The target, RNA 2',3'-cyclic phosphodiesterase from Legionella: MTSIRAFWGIQLPQAANNKLAGFIRSLQTHLADTNIRWSVPENLHITLQFLKSIDKEDIPSLIFKVGQHVQGISAFPIQLGKIELFPSSHKPHVISLEVRVNQSLISLANRIGEGIVHAGYAIEQRPYRAHLTLGRLRQKEKVLLPQDLMWADRGDIPVEEICLWESRPSHQGSCYLLLHKERLASV

The starting design, a 65-residue minibinder: QDPTFPDDDGDAVSSDDYALYWFNKKYFDEDSPFRGEGRNLSPEERRRLFRRFRRRFFRRYPFFR

The two are predicted to dock like this:
């Protein structure tokens, strides 16, 4: 029996991904003296639900049950927001972009959670924090975000599908293996 | 594994730091409808507000360590 770490999430469209890659390069330049592991553009995502440990043999049942619970949910747009230091500027672990409050996104995350519970697995009990991770600090360091370096694009990003990824550890951080894509209903 | 990097989903963040994050989002974020309730509080008033928030937060989300 082999267990893995997995998560359901949203893959960014290529246009948004390209803009975010440029933004990350700008942050790298401004924060060059800080020990940060920056996200690679190919790994950019917004997590919907996380599974700390799932047996590989249960993955088909998980996909089926989540699919049932998200059936009929229509595609919807989201918008990215401001840079955050999470959990705080005093104890920064993560540099992220917030996802602006979106009830469709919260409902989708909740419905996926129902499918996970139906498949016999526990879900995260803390409140859902919609965000896109830009980088992680290796140590507790002070980070001074430049006031003039902000994410300015308020355009809609379409959410048309959800992905299931396996999260594997690697020498350079996490490696994500795509296990499944599930399309949302057309509007 | 690198023990200095938390999990992407914030597993290494303490329950109190997590509660404080959501407290600040509710009362001090510029887009919050409750921002006015955090305005002009003394440090002692802020601590009392946080203690009340924290008690309700862990009652609603009891699976913190």
């Amino acid at each position: 029996m082999t267990s893995i770490r997995a998560f359901w999430g949203i893959q960014l469209p290529q246009a948004a991904n390209n803009k975010l890659a440029g933004f990350i390069r700008s942050l790298q330049t401004h924060l060059a003296d800080t020990n940060i592991r920056w996200s690679v553009p190919e790994n950019l995502h917004i997590t919907l639900q996380f599974l700390k440990s799932i047996d590989k043999e249960d993955i088909p049942s998980l996909i089926f049950k989540v699919g049932q619970h998200v059936q009929g949910i229509s595609a919807f747009p989201i918008q990215l927001g401001k840079i955050e230091l999470f959990p705080s500027s005093h104890k920064p672990h993560v540099i992220s972009l917030e996802v602006r409050v979106n009830q469709s996104l919260i409902s989708l995350a909740n419905r996926i959670g129902e499918g996970i519970v139906h498949a016999g697995y526990a879900i995260e009990q803390r409140p859902y924090r919609a965000h896109l991770t830009l980088g992680r600090l290796r140590q507790k360091e002070k980070v001074l975000l430049p006031q003039d370096l902000m994410w300015a694009d308020r355009g809609d990003i379409p959410v048309e599908e959800i992905c299931l990824w396996e999260s594997r550890p690697s020498h350079q951080g996490s490696c994500y293996l795509l296990l499944h894509k599930e399309r949302l209903a057309s509007v | 594994q690198d023990p200095t990097f938390p999990d992407d989903d914030g597993d290494a963040v303490s329950s109190d730091d997590y509660a404080l994050y959501w407290f600040n989002k509710k009362y001090f974020d510029e887009d919050s409808p409750f921002r006015g309730e955090g305005r002009n509080l003394s440090p002692e008033e802020r601590r009392r507000l946080f203690r009340r928030f924290r008690r309700r937060f862990f009652r609603r989300y009891p699976f913190f360590r």

The site combined strands and loops of the target. The binder's first helix lay against target Glu84, Phe86, Pro87 and the loop from Gln125 to Arg129, which the binder's tail also touched. Its N-terminal strands reached toward target Lys52, Arg126 and Arg136.

All structures and binding outcomes here were computed, and none were measured. Each step made substitutions in the template, the best binder up to that point.

## Step 1

Tyr21→His and Lys25→Tyr changed the first helix. Tyr21 had hydrogen-bonded to target Glu84 and packed against Phe86 and Arg129, while Lys25 formed salt bridges with target Glu84 and Glu98.

Predicted binding appeared greatly diminished. No reliable pose emerged, but a shorter ring and a lost positive charge may have left the target's glutamates without partners.

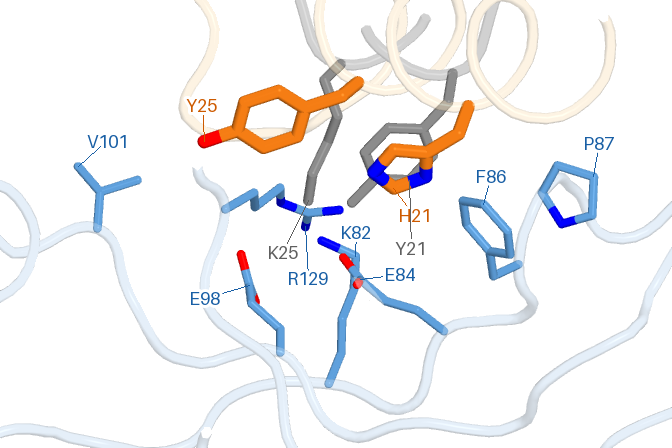
Tyr21→His and Lys25→Tyr near target Glu84, Phe86 and Glu98, with old side chains gray, new ones orange and target residues blue. The close-ups each come from a single predicted structure, whose polar contacts are dashed; the text follows the consensus of the predictions, so the two can differ.

## Step 2

Asp17→Ser came with Lys25→Leu. Asp17 had rested on target Pro87 and paired with Lys91, and Lys25 with the target's glutamates.

Predicted affinity worsened sharply, and the binder could not be placed with confidence. Neither neutral replacement could form a salt bridge, a plausible cause.

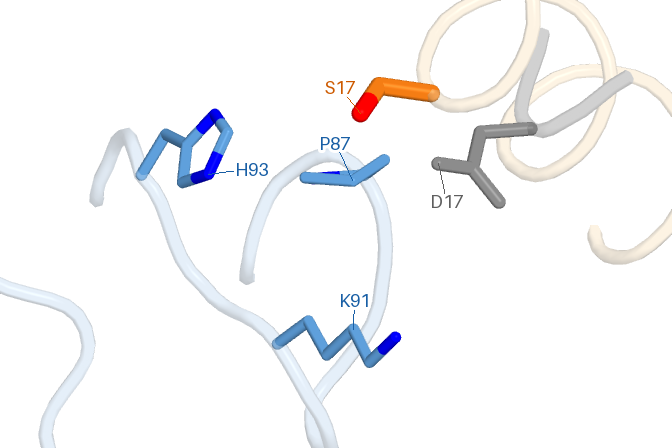
Asp17→Ser beside target Pro87, Lys91 and His93.

## Step 3

Asp17→Phe replaced the partner of target Lys91, and Phe63→Tyr altered a tail residue lying against target Gln125.

Introducing them greatly decreased computed affinity and left the pose uncertain. Trading a carboxylate for a bulky ring beside a lysine seemed the likelier cause, although it was not tested alone.

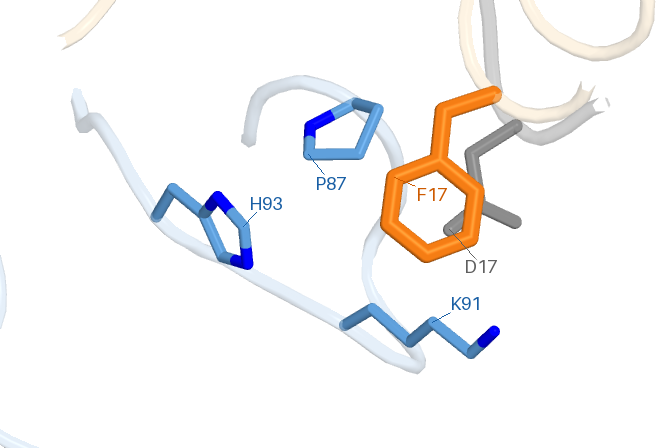
Asp17→Phe overlaid on the earlier pose, near target Pro87 and Lys91.

## Step 4

Phe5→Val and Asp8→Glu altered the N-terminal region. Phe5 had packed against target Arg37 and Arg136 through Arg138, whereas Asp8 only grazed Arg136.

Predicted binding was on par with the template's, which was retained. The pose shifted, with Val5 against target Phe50 and Glu8 brushing Arg5, Phe50 and Arg136. The large ring's contacts were apparently replaceable.

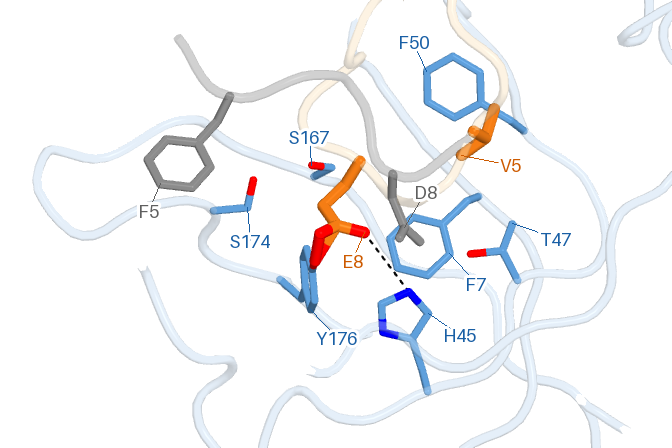
Asp8→Glu and Phe5→Val near target His45, Thr47 and Phe50, with the old binder overlaid on the new pose.

## Step 5

Asp9→Gln, Asp11→Ala and Phe64→Tyr came together. Asp9 had no stable contact, Asp11 formed salt bridges with target Lys52 and Arg126, and Phe64 lay on target Arg126 and Pro127.

The modelled association seemed to hold, and the template stayed. In a shifted pose, Gln9 grazed target His131 and Ala11 had no lasting partner. Tyr64 hydrogen-bonded to target Glu124 and the Gln125 backbone, perhaps offsetting the lost salt bridges.

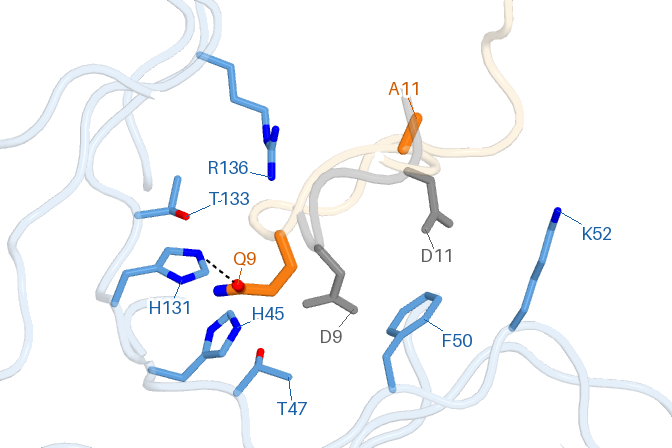
Asp9→Gln and Asp11→Ala near target Lys52, His131 and Arg136.

## Step 6

Asp2→Asn neutralized the partner of target Arg138. Tyr18→Asp removed a ring that packed against target Phe86 and Arg126 and hydrogen-bonded to the Pro127 backbone.

The computed call was weaker binding, with no dependable pose. A short, charged side chain was probably a poor replacement for a ring beside Phe86, though Asn2 may have contributed.

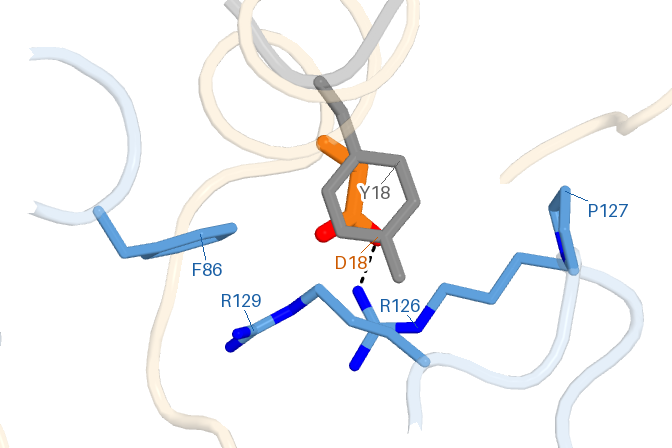
Tyr18→Asp among target Phe86, Arg126 and Pro127.

## Step 7

The substitutions were Asp8→Met, Val13→Leu and Asp17→His. Asp8 had grazed target Arg136, Val13 sat on target Phe86 and Pro87, and Asp17 paired with target Lys91.

In their presence, predicted binding appeared much diminished, and no pose could be trusted. Asp17 had again been lost in a poorly rated variant, but crowding by Leu13 was also possible.

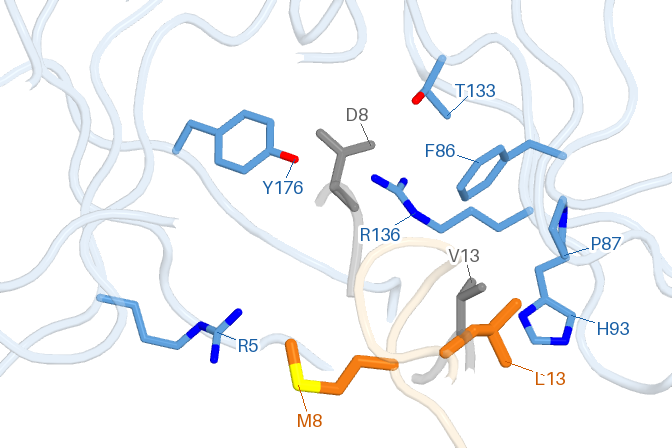
Asp8→Met and Val13→Leu overlaid on the earlier pose, near target Phe86, Pro87 and Arg136.

## Step 8

Pro6→Glu was combined with Asp11→Ala. Pro6 had only brushed target Arg136, and Asp11 paired with target Lys52 and Arg126 while lying near the like-charged Glu124.

Predicted affinity improved, and this became the template. The pose shifted: Glu6 formed a salt bridge with target Arg5, and Ala11 packed on target His93. Binder Asp8 gained a hydrogen bond to target Thr47, and binder Asp9 a backbone bond to target Arg136. The acidic segment had apparently found a better fit among the target's basic residues.

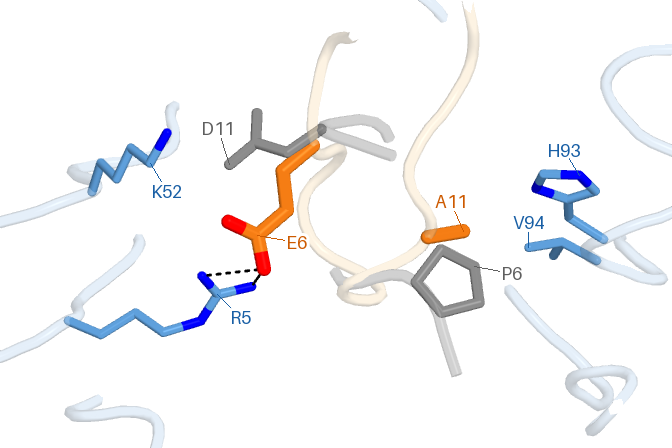
Pro6→Glu and Asp11→Ala near target Arg5, Lys52 and His93, with the old binder overlaid on the new pose.

## Step 9

Phe5→Val and Asp8→Glu returned, now with Phe63→Gln. Phe5 and Phe63 had lightly touched target Arg126 and Gln125, respectively. Asp8 hydrogen-bonded to target Thr47 and packed on Phe50.

Introducing them increased predicted affinity, and all were carried forward. Glu8 lay in a pocket against target Phe7 and Phe50, hydrogen-bonding to His45 and Thr47 and making a backbone bond with Ser167. Gln63 bonded to the target's Gln125 backbone, while Val5 still only brushed Arg126. Binder Asp7 gained a salt bridge to target Arg136, and Asp9 exchanged target His131 and Thr133 for Ser174 and Tyr176.

Glutamate's extra methylene plausibly supplied the reach for this pocket. Since the first two substitutions had made no predicted difference in step 4, the new pose or Gln63 probably mattered too.

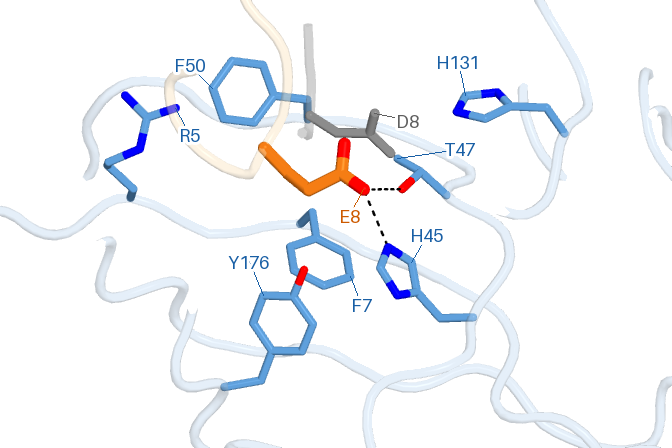
Asp8→Glu among target Phe7, His45, Thr47 and Phe50.

## Step 10

Glu6→Gln, Tyr18→Trp and Phe57→Ile followed. Glu6 had paired with target Arg5 and Lys52, Tyr18 packed on target Phe86 and Pro127, and Phe57 also covered Pro127.

Predicted binding was worse than the template's. The pose moved, leaving Gln6 and Ile57 without stable contacts and Trp18 against target Phe86 and Arg129. Both the lost charge and the reduced packing on Pro127 could have been costly.

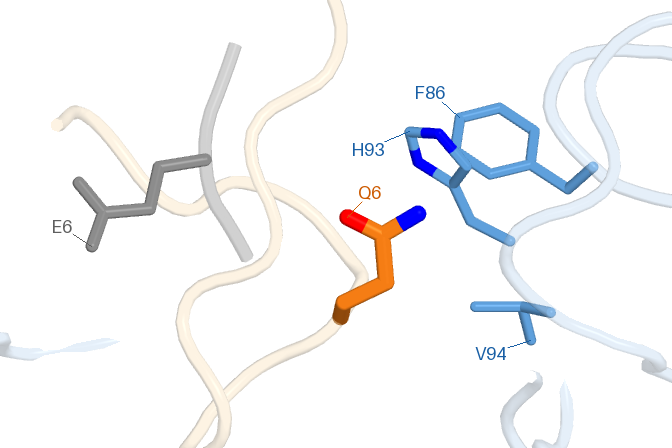
Glu6→Gln with target Phe86, His93 and Val94, the old binder overlaid on the new pose.

## Step 11

Thr4→Asn accompanied two reversions, Glu6→Pro and Glu8→Asp. Thr4 had no steady partner, Glu6 paired with target Arg5 and Lys52, and Glu8 occupied the pocket at target His45 and Thr47.

The computed association seemed to deteriorate. Asn4 made a backbone bond to target Arg126, but Pro6 merely grazed Phe50, and Asp8 left the pocket for target Arg136. Keeping the charge at position 8 apparently did not suffice to keep its contacts.

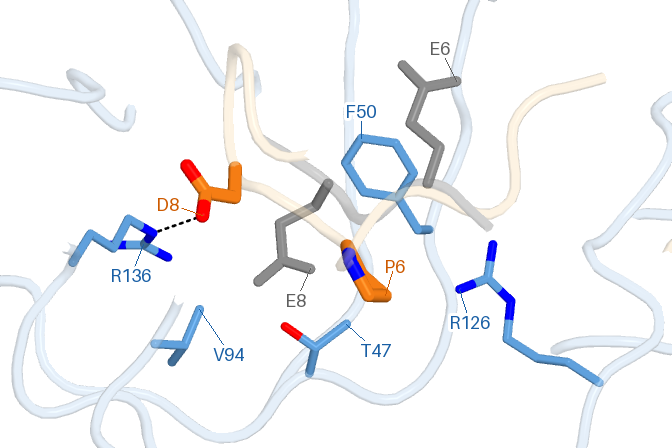
Glu8→Asp and Glu6→Pro near target Thr47, Phe50 and Arg136, with the old binder overlaid on the new pose.

## Step 12

Glu8→Asp shortened the pocket residue again. Asp9→Ile replaced a side chain that paired with target Arg136 and hydrogen-bonded to Ser174 and Tyr176.

The predicted call was far weaker binding. In a shifted pose, Asp8 had no stable contact, Ile9 lay on target Phe86, and Glu6 lost its salt bridge to target Arg5. These neighboring acids probably held one another in position.

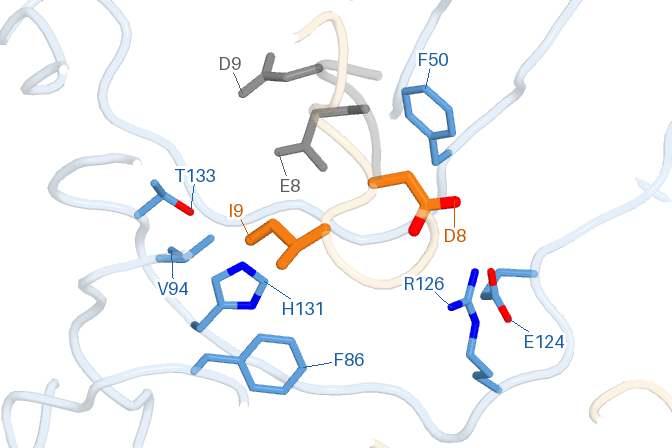
Glu8→Asp and Asp9→Ile with target Phe50, Phe86 and His131.

## Step 13

Val5→Tyr, Glu8→Lys and Asp17→Glu were combined. Val5 had brushed target Arg126, Glu8 filled the pocket, and Asp17 paired with target Lys91.

Modelled binding appeared diminished. Tyr5 made a backbone bond to target Arg126. Lys8 still reached target Phe7, His45 and Phe50, but lost Thr47 and brought positive charge near Arg136. Glu17 kept only target Pro87, and Glu6 lost its salt bridges. Length alone seemed insufficient at position 8, and charge alone at 17.

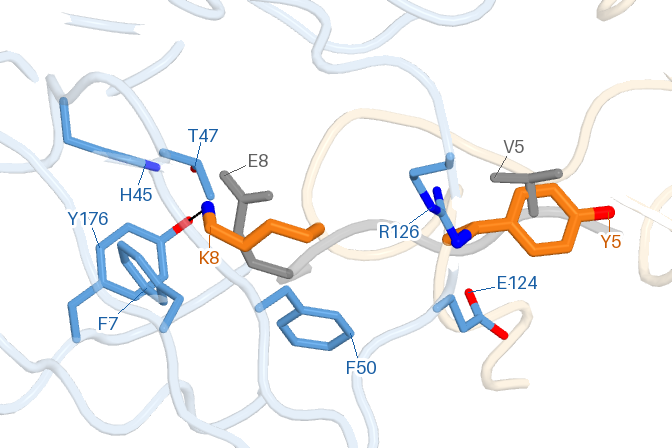
Glu8→Lys and Val5→Tyr near target Phe7, His45, Phe50 and Arg126.

## Step 14

Ala12→Ser came with Tyr61→His and Gln63→Gly. Ala12 had grazed target His93, Tyr61 covered target Gln125 through Pro127, and Gln63 bonded to the Gln125 backbone.

Predicted affinity worsened. Ser12 behaved much like alanine, but His61 reached only target Pro127 and Gly63 scarcely met Gln125. Smaller side chains probably loosened the tail's hold on this loop.

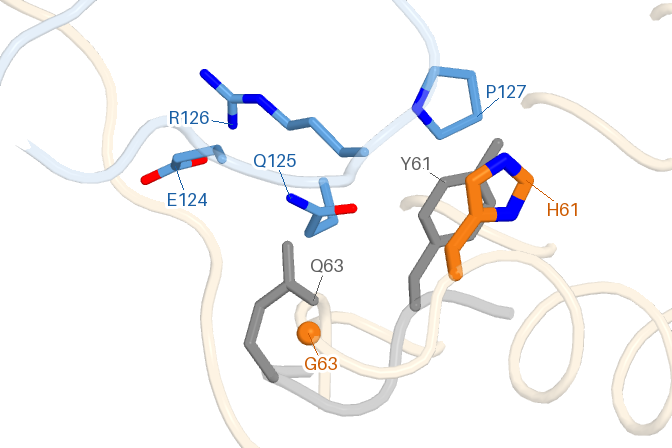
Tyr61→His and Gln63→Gly beside target Gln125, Arg126 and Pro127.

## Step 15

The substitutions were Trp22→Arg, Asp31→Glu and Tyr61→Arg. Trp22 had packed along target Pro127, Tyr128 and Arg129, and Tyr61 along Gln125 through Pro127. Asp31 had no regular partner.

Introducing them sharply decreased computed affinity. Glu31 gained a salt bridge to target Arg100, but Arg22 retained only Pro127, and Arg61 sat close to target Arg126. Lost aromatic packing and repulsion from an already basic loop were the likely costs.

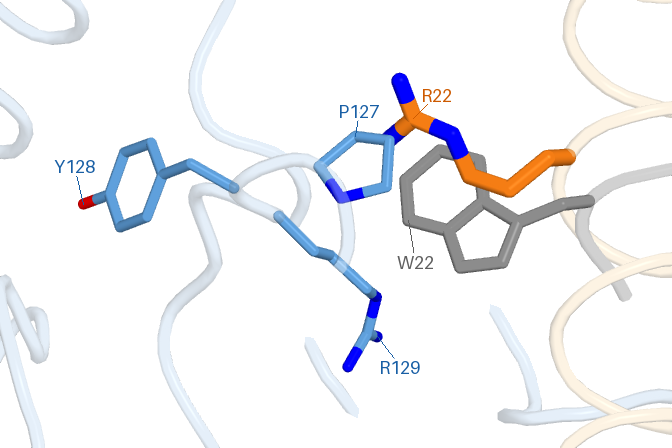
Trp22→Arg against target Pro127, Tyr128 and Arg129.

## Step 16

Asp17→Glu and Lys25→Pro changed the helix residues paired with target Lys91 and with Glu84 and Glu98, respectively. Phe64→Trp enlarged a ring resting on target Arg126.

Predicted binding was far worse than the template's, with no reliable pose. Proline lacks both lysine's charge and a backbone NH, so it may have disrupted the helix as well as the salt bridges.

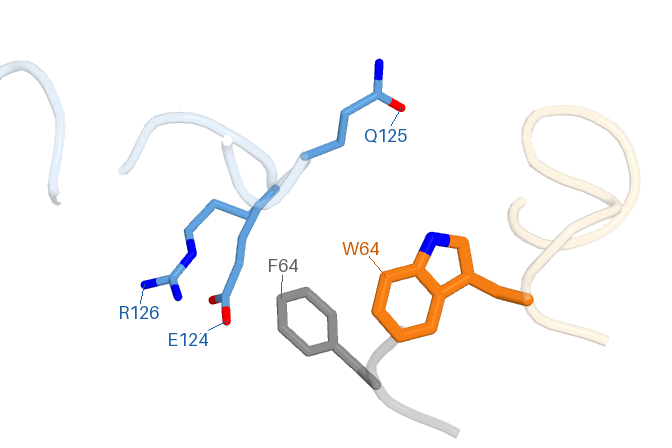
Phe64→Trp overlaid on the earlier pose, near target Gln125 and Arg126.

## Step 17

Glu8→Gln neutralized the pocket residue. Tyr21→Leu removed a ring that hydrogen-bonded to target Glu84 and Arg129 and packed on Phe86 and Pro87.

The modelled association seemed to deteriorate severely, and the pose was unresolved. Leucine could not supply tyrosine's hydrogen bonds, and the pocket may have preferred a carboxylate, but the two effects could not be separated.

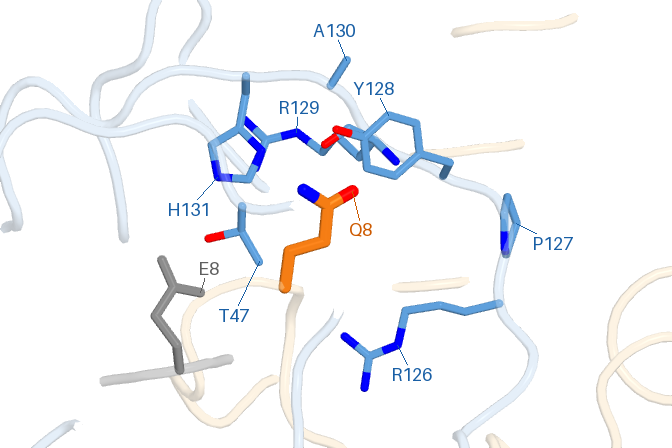
Glu8→Gln overlaid on the earlier pose, with target Thr47, Arg126 and His131.

## Step 18

Ala11→Asp, Ala12→Glu and Phe64→Met came together. The alanines had only brushed target Arg136 and His93, respectively, and Phe64 packed on target Arg126.

The computed call was stronger binding, and this became the template. Asp11 packed on and hydrogen-bonded to target His93, Glu12 made a backbone bond with it, and Met64 kept the Arg126 contact. Binder Val5 now packed on target Arg126, and Glu6 on target Phe50 and Lys52. Aspartate, removed in step 8, apparently suited position 11 in this pose, though no substitution could be credited alone.

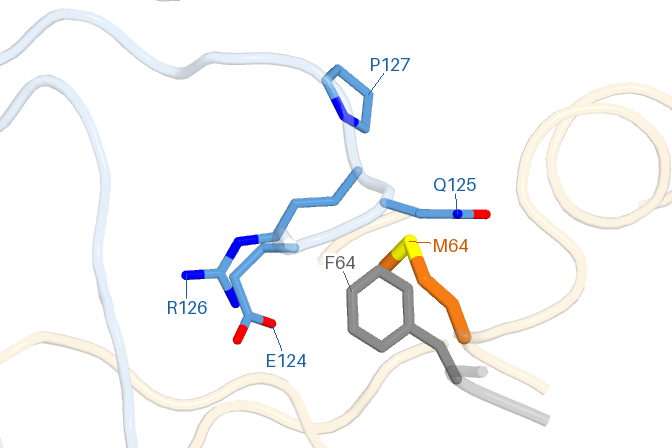
Phe64→Met beside target Gln125, Arg126 and Pro127.

## The resulting design

The best design overall came from step 18: QDPTVEDEDGDEVSSDDYALYWFNKKYFDEDSPFRGEGRNLSPEERRRLFRRFRRRFFRRYPQMR

It differed from the start by Phe5→Val, Pro6→Glu, Asp8→Glu, Ala12→Glu, Phe63→Gln and Phe64→Met. It was predicted to bind far better, with a confidently modelled interface.

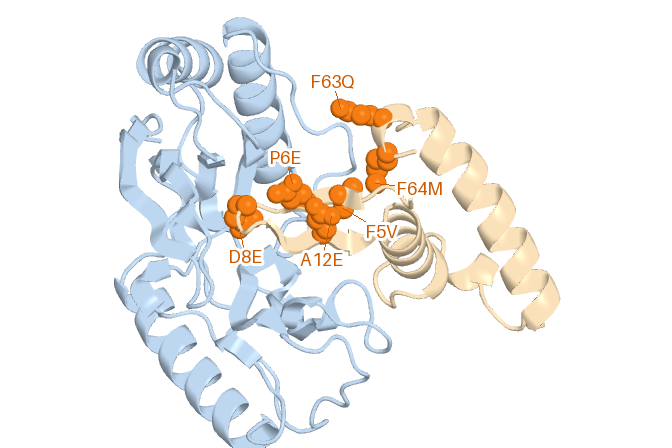
The final complex, with the target pale blue, the binder pale orange and side chains that differ from the start as orange spheres.

## What the target wanted

Substitutions always came in groups, so preferences at single positions were inferences. The predictions favored an acidic N-terminal segment: binder Glu6 for target Arg5 and Lys52, Asp7 and Asp9 for Arg136, and Glu8 for the pocket of target Phe7, His45, Thr47 and Phe50. Binder Asp11 and Glu12 engaged target His93.

Along the first helix, they favored a short acid at binder position 17 for target Lys91 and lysine at 25 for target Glu84 and Glu98. Binder Tyr18, Tyr21 and Trp22, with Phe57 and Tyr61, provided aromatic cover for target Phe86 and the Gln125 to Arg129 loop. Binder positions 5 and 64 did not need rings.

The predictions argued against shortening, neutralizing or reversing the charge of binder Glu8, removing the charges at 6, 17 or 25 (or at 9 once it was engaged), shrinking the central aromatic residues, and placing arginine against the target's basic loop.